# Designing a minibinder against a DUF4145 domain-containing protein

Target sequence: MDLFTLGAREIPPRDAVQECPDHVPENIKKVFDEAAICLSLNCFTASGAMFRLCLDITTKELLDQWINNNQTADPQPNSAQKGKLFNRIEFLIEKNVIPPDLKDFAHHIRLDGNDAAHDGSTEKDEAEDLLDFSELFLERIYTNQKQLELAQARRLARRSS

Starting binder: SFRAELERLVEILRGASEGGGFSPRYTLFSFLSSFPKGSRERVRRVASAFREVLREMAASRRRVSASPPELAEALREKLEREEQ

All structures and binding changes here are computed predictions, not measurements.

## 1. R25N, F29Y, K37N, R55Y

Q: Is the R25N, F29Y, K37N, R55Y mutant worth pursuing for binding?

A: No, it is predicted to bind far worse than the starting design, which remains the baseline. There, binder Arg25 hydrogen-bonds to target Gln18 and forms a salt bridge with Asp132. Binder Phe29 rests against target Asp104, Phe105 and His108, binder Arg55 meets target Ala16, and binder Lys37 grazes target Asp119. The mutant cannot be placed reliably on the target. Losing positive charge beside an acidic surface may hurt, but no single mutation can be blamed.

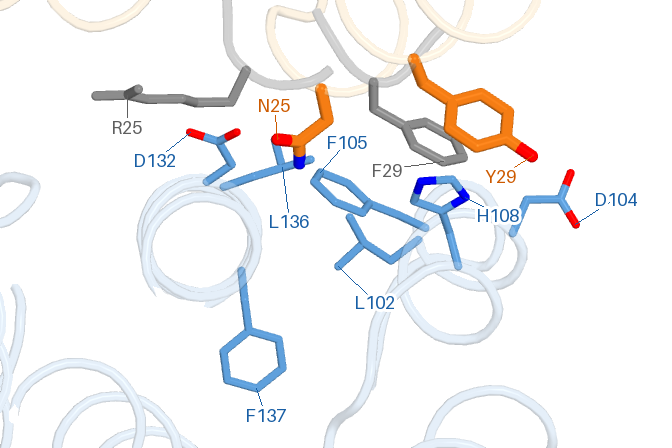
R25N and F29Y overlaid on the baseline pose, with old side chains gray, new ones orange, and target residues, including Phe105, His108 and Asp132, blue. Dashes in these pictures mark polar contacts in a single prediction; some don't hold up in repeat predictions, and the text doesn't count them.

## 2. Y26A, L28I, K37P, R61S

Q: Is the Y26A, L28I, K37P, R61S mutant predicted to improve on the baseline?

A: No, it is a large step backward, with no dependable pose. Alanine removes the ring that binder Tyr26, on helix 2, lays against target Leu136. The binder's Leu28 and Lys37 only brush the target and its Arg61 has no lasting contact, so lost hydrophobic packing is a plausible cause, although proline could also distort the loop at position 37.

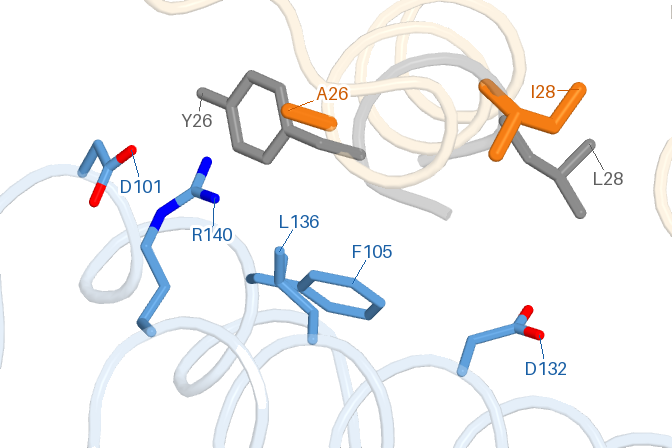
Y26A and L28I overlaid on the baseline pose, near target Phe105, Asp132 and Leu136.

## 3. A58R, A59R

Q: With A58R and A59R, is binding tightened or loosened?

A: Greatly tightened, by the prediction, and this mutant becomes the baseline. The two alanines on binder helix 3 offered the target almost nothing. Arg58 now forms salt bridges with target Glu19 and Asp22 and hydrogen-bonds to the Cys20 backbone, while binder Arg59 lies against target Asp15. Long, positive side chains seem to reach an acidic patch that alanine cannot, though their separate contributions are unknown.

The pose also shifts. Binder Arg25 gains a salt bridge to target Glu135, and binder Arg40 gives up target His108 to pair with Asp129, in place of the binder's Arg44 and Arg51.

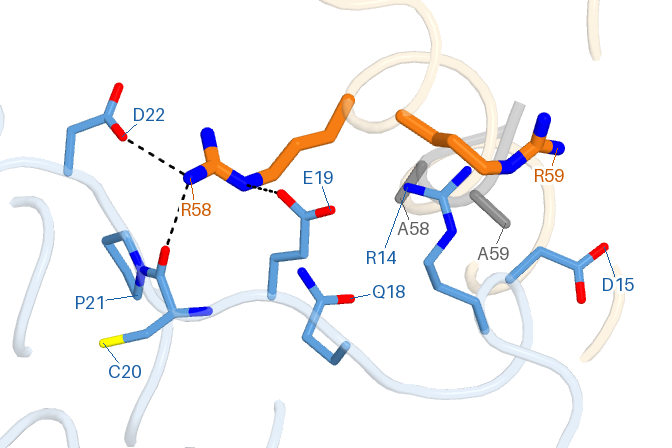
A58R and A59R with target Asp15, Glu19, Cys20 and Asp22.

## 4. L9M, F29L

Q: What is the verdict on L9M with F29L?

A: Detrimental to predicted binding, so neither is kept. Binder position 9, on helix 1, has no stable target contact in either form. At position 29, leucine keeps target Phe105 but trades Asp104 and His108 for Asp132 and Leu136. As the binder moves, its Tyr26, Ser30 and Ser33 gain packing, but Arg25 loses its bridge to target Glu135, and binder Arg55 and Arg58 lose some packing. Those losses may outweigh the gains.

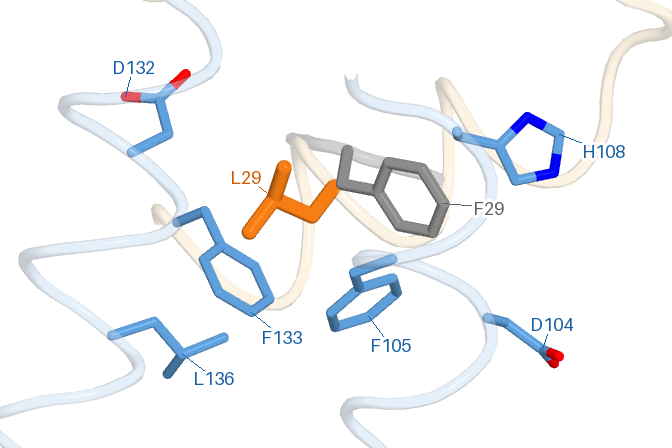
F29L with target Phe105, His108, Asp132 and Leu136.

## 5. R25K, Y26P, F29A, R63A

Q: Which tag fits R25K, Y26P, F29A and R63A: better, worse or tie?

A: Worse, by a wide predicted margin, and no trustworthy pose emerges. The binder loses the Tyr26 and Phe29 rings that covered target Leu136 and Phe105, and proline may disturb helix 2. Lysine keeps the charge at binder position 25 but lacks arginine's broad hydrogen-bonding group. R63A removes a loop side chain that, in this baseline, pairs with target Asp22. Any of these could contribute.

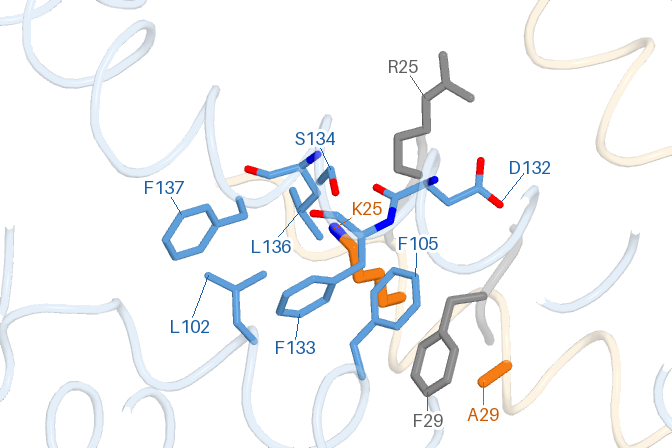
R25K and F29A overlaid on the baseline pose, near target Phe105, Asp132 and Leu136.

## 6. Y26A, L28I, K37P, R58G

Q: Do Y26A, L28I, K37P and R58G together favor or disfavor binding?

A: They strongly disfavor it in the model, leaving the binder's placement uncertain. The first three mutations also appeared in mutant 2, which fared similarly. R58G additionally removes the side chain that pairs with target Glu19 and Asp22 and puts flexible glycine in a helix. Both ends of the interface are probably weakened.

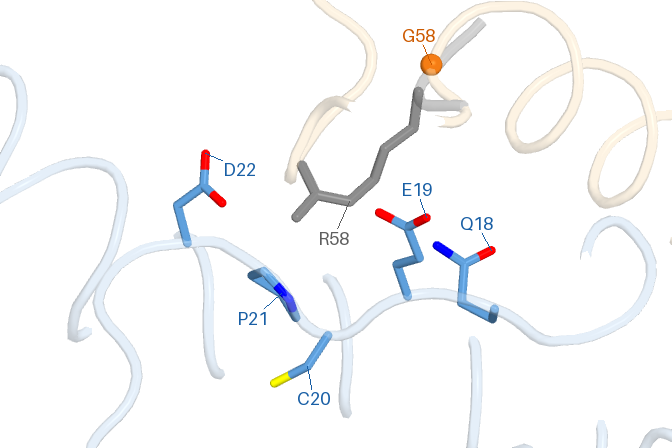
R58G overlaid on the baseline pose, near target Glu19, Cys20 and Asp22.

## 7. L9M, S33I

Q: Is the L9M, S33I mutant worth taking further?

A: No, it is expected to bind worse. Binder Ser33 only skimmed target His108, whereas the larger, nonpolar isoleucine packs against both Phe105 and His108. However, the pose changes: binder Phe29 leaves target Asp104 and His108 for Ile109 and Asp132, and binder Arg40 loses its bridge to target Asp129. The binder's Ile33 and Phe29, a helical turn apart, may compete for space. L9M again makes no lasting contact, but an indirect cost is possible.

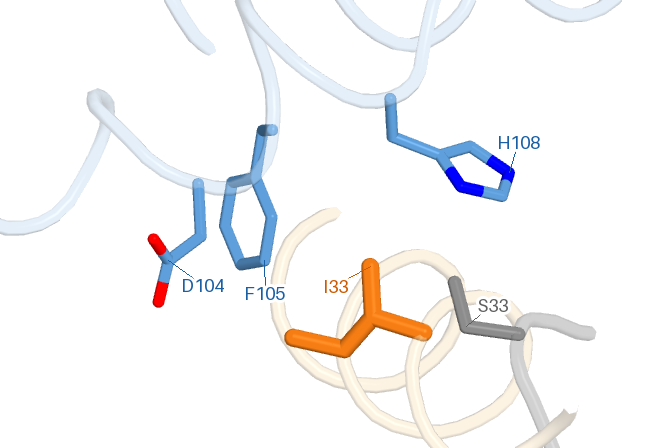
S33I with target Asp104, Phe105 and His108.

## 8. S23D, S33Q, R51Y, R58K

Q: Would you expect S23D, S33Q, R51Y and R58K to improve on the baseline?

A: The prediction is a large step backward, without a reliable pose. Tyrosine cannot replace the salt bridges from binder Arg51 to target Glu128 and Asp132, and lysine may not reproduce the reach of binder Arg58. The two serines were marginal contacts, but S23D brings negative charge toward an acidic target. Poorer charge matching is a reasonable guess.

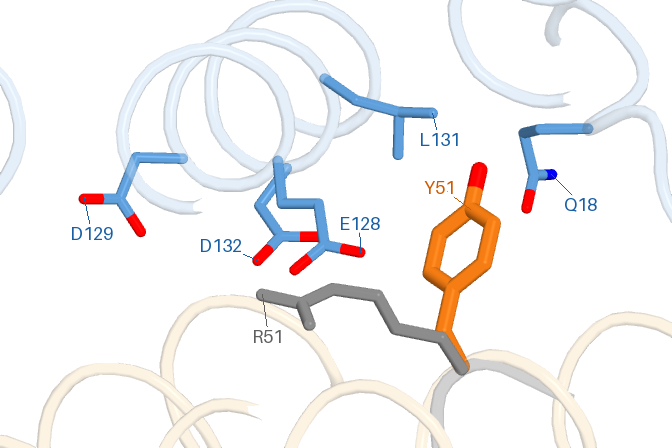
R51Y overlaid on the baseline pose, near target Glu128, Asp129 and Asp132.

## 9. S23V, R25M, R40M, R58K

Q: Do S23V, R25M, R40M and R58K tighten or loosen binding?

A: They loosen it greatly, by the look of the model, which settles on no clear arrangement. Methionine is long but uncharged, so it cannot sustain the salt bridges from binder Arg25 to target Asp132 and Glu135, or from binder Arg40 to target Asp129. This suggests that length alone is insufficient, though S23V and R58K may share the blame.

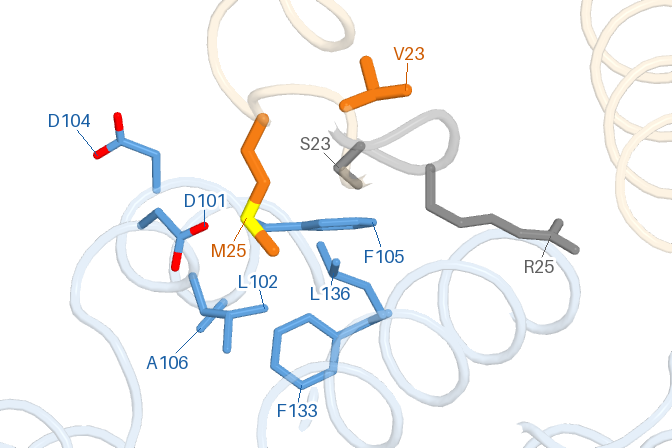
R25M and S23V overlaid on the baseline pose, near target Asp101, Phe105 and Leu136.

## 10. F29Y, R55I, R59N, R63K

Q: What is the verdict on F29Y, R55I, R59N and R63K?

A: Highly detrimental, as computed, and the new contacts are too uncertain to read. The replaced arginines met target Asp15, Ala16, Gln18 and Asp22, which shorter side chains may struggle to reach. F29Y adds a hydroxyl to the ring beside target Phe105, where burying a polar group could be costly. As in mutant 1, its effect is mixed with arginine losses.

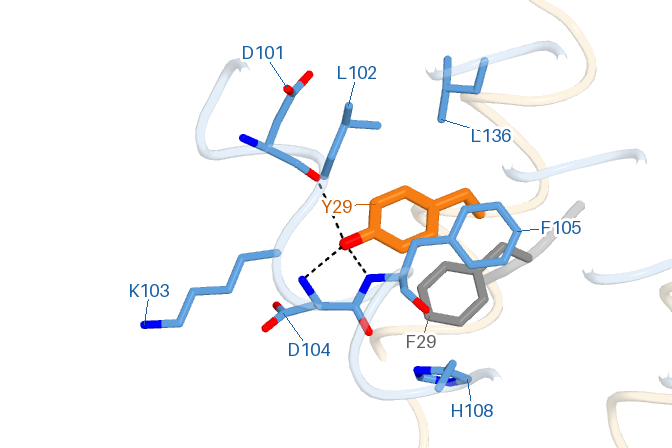
F29Y with target Asp104, Phe105 and His108.

## 11. S1G, S17R, K37P, R58G

Q: Better, worse or tie for S1G, S17R, K37P and R58G?

A: Far worse in the prediction, so mutant 3 remains the baseline. Binder Gly58 keeps none of arginine's links to target Glu19, Cys20 and Asp22. Binder Pro37 loses lysine's faint contacts, while positions 1 and 17 stay off the interface. In the shifted pose, target Asp129 pairs with binder Arg44 and Arg51 instead of Arg40. Losing binder Arg58 is the most visible explanation, although every mutant carrying K37P has fared badly.

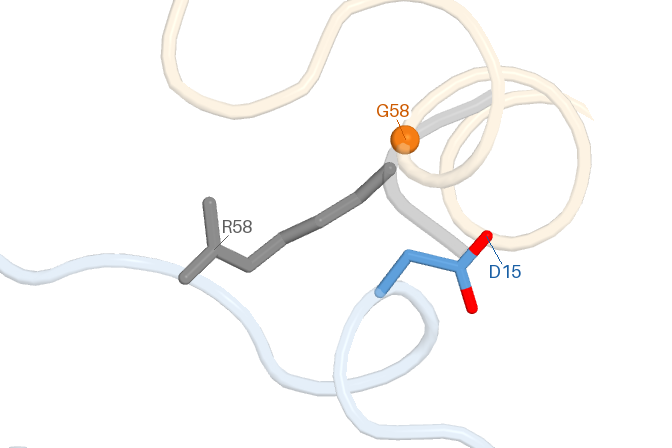
R58G near target Asp15, with the old binder overlaid on the new pose.

## 12. R51H, R55N, R58Y, R59W

Q: Does combining R51H, R55N, R58Y and R59W favor or disfavor binding?

A: It heavily disfavors predicted binding, and no convincing pose is found. Binder helix 3 loses four arginines, including those paired with target Glu128, Asp132, Glu19 and Asp22. Aromatic bulk and largely neutral polar groups appear to be poor substitutes for positive charge along this surface.

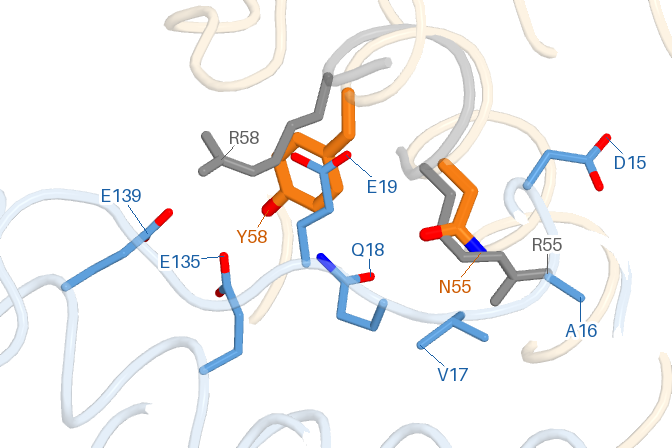
R58Y and R55N overlaid on the baseline pose, near target Asp15, Ala16, Gln18 and Glu19.

## 13. F29L, S33I, E41R, R42P

Q: Is the F29L, S33I, E41R, R42P mutant worth pursuing?

A: Yes, it is predicted to bind better and becomes the baseline. Binder Leu29 packs against target Phe105, Asp132 and Leu136, while binder Ile33 takes over phenylalanine's former patch of target Asp104, Phe105 and His108. As the pose adjusts, binder Arg25 and Tyr26 gain target Leu136 and Asp101, respectively, and binder Arg44 replaces Arg40 opposite target Asp129.

F29L and S33I each lost ground when paired with L9M. Together they may be complementary, with leucine vacating the space that isoleucine fills. That remains an inference: L9M is absent here, and E41R and R42P could reshape the start of helix 3 without contacting the target.

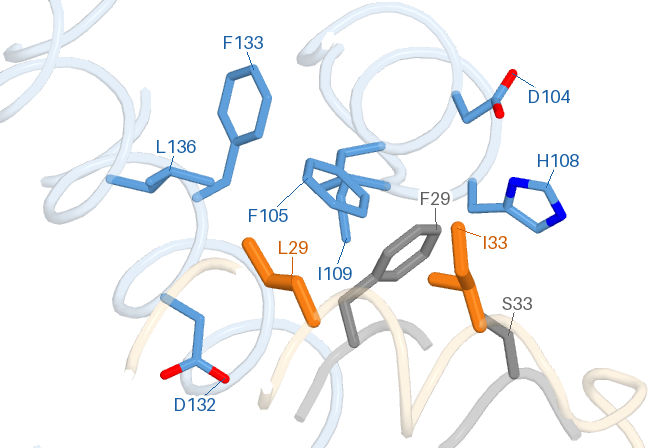
F29L and S33I with target Asp104, Phe105, His108, Asp132 and Leu136.

## 14. V10L, F35Q, M57L, P69A

Q: Are V10L, F35Q, M57L and P69A predicted to improve on the baseline?

A: Yes, they are an improvement, and all four carry forward. None of these positions holds a target contact before or after. Elsewhere, binder Leu28 gains packing against target Asp132, and binder Arg40 touches and hydrogen-bonds to target Ser121. An adjustment within the binder may be responsible, but the contacts do not reveal which mutation matters.

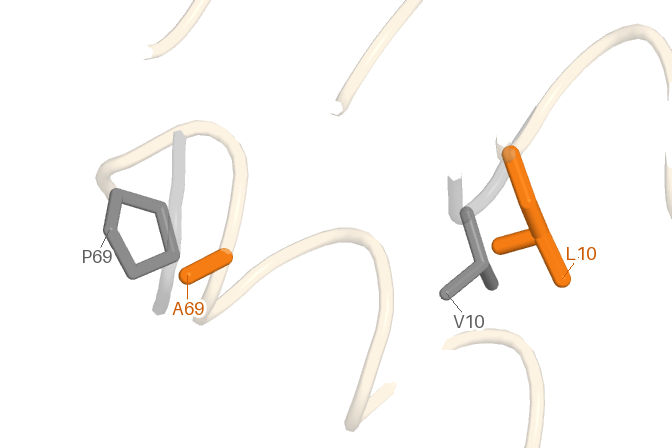
V10L and P69A, with no target residue close enough to draw.

## 15. E5P, G20P, R63G, E73A

Q: With E5P, G20P, R63G and E73A, is binding tightened or loosened?

A: Tightened, according to the model, and the mutations are kept. None of these binder positions engages the target before or after, including Arg63, which has lost its earlier salt bridge by this stage. Binder Leu28 loses its packing against target Asp132, and binder Arg40 loses a bridge to target Asp125, so the contacts do not explain the gain.

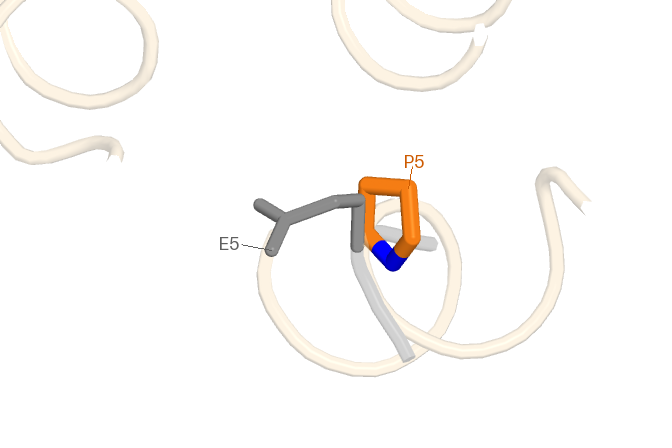
E5P, with no target residue near enough to show.

## What this target wants from a binder

Mutant 15, which also carries the mutations of mutants 3, 13 and 14, is the best overall. Its interface is confidently modelled, and it is predicted to bind far better than the start.

Final binder: SFRAPLERLLEILRGASEGPGFSPRYTLLSFLISQPKGSRRPVRRVASAFREVLRELRRSRRGVSASPAELAAALREKLEREEQ

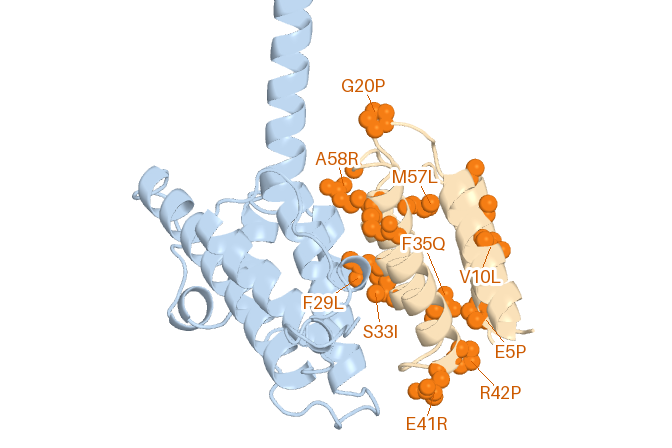
The final complex, with the target pale blue, the binder pale orange, and side chains that differ from the start as orange spheres.

The predictions favor arginines facing the target's acidic residues. On binder helix 2, Arg25 links target Gln18, Asp132 and Glu135. On helix 3, Arg44 pairs with target Asp125 and Asp129, Arg51 with target Glu128 and Asp132, and Arg58 with target Glu19 and Asp22. Binder Arg55 and Arg59 cover target Asp15, Ala16 and Gln18. Adding Arg58 and Arg59 together gives the clearest gain.

They also favor a hydrophobic face on binder helix 2: aromatic Tyr26 with aliphatic Leu29 and Ile33, covering target Phe105, His108 and Leu136. Binder positions 29 and 33 are best considered as a pair.

The predictions argue against replacing the interface arginines or stripping the ring from position 26, though that evidence comes from combined mutations. Proline and glycine appear in poor mutants at binder positions 26, 37 and 58, yet are tolerated at several sites away from the interface.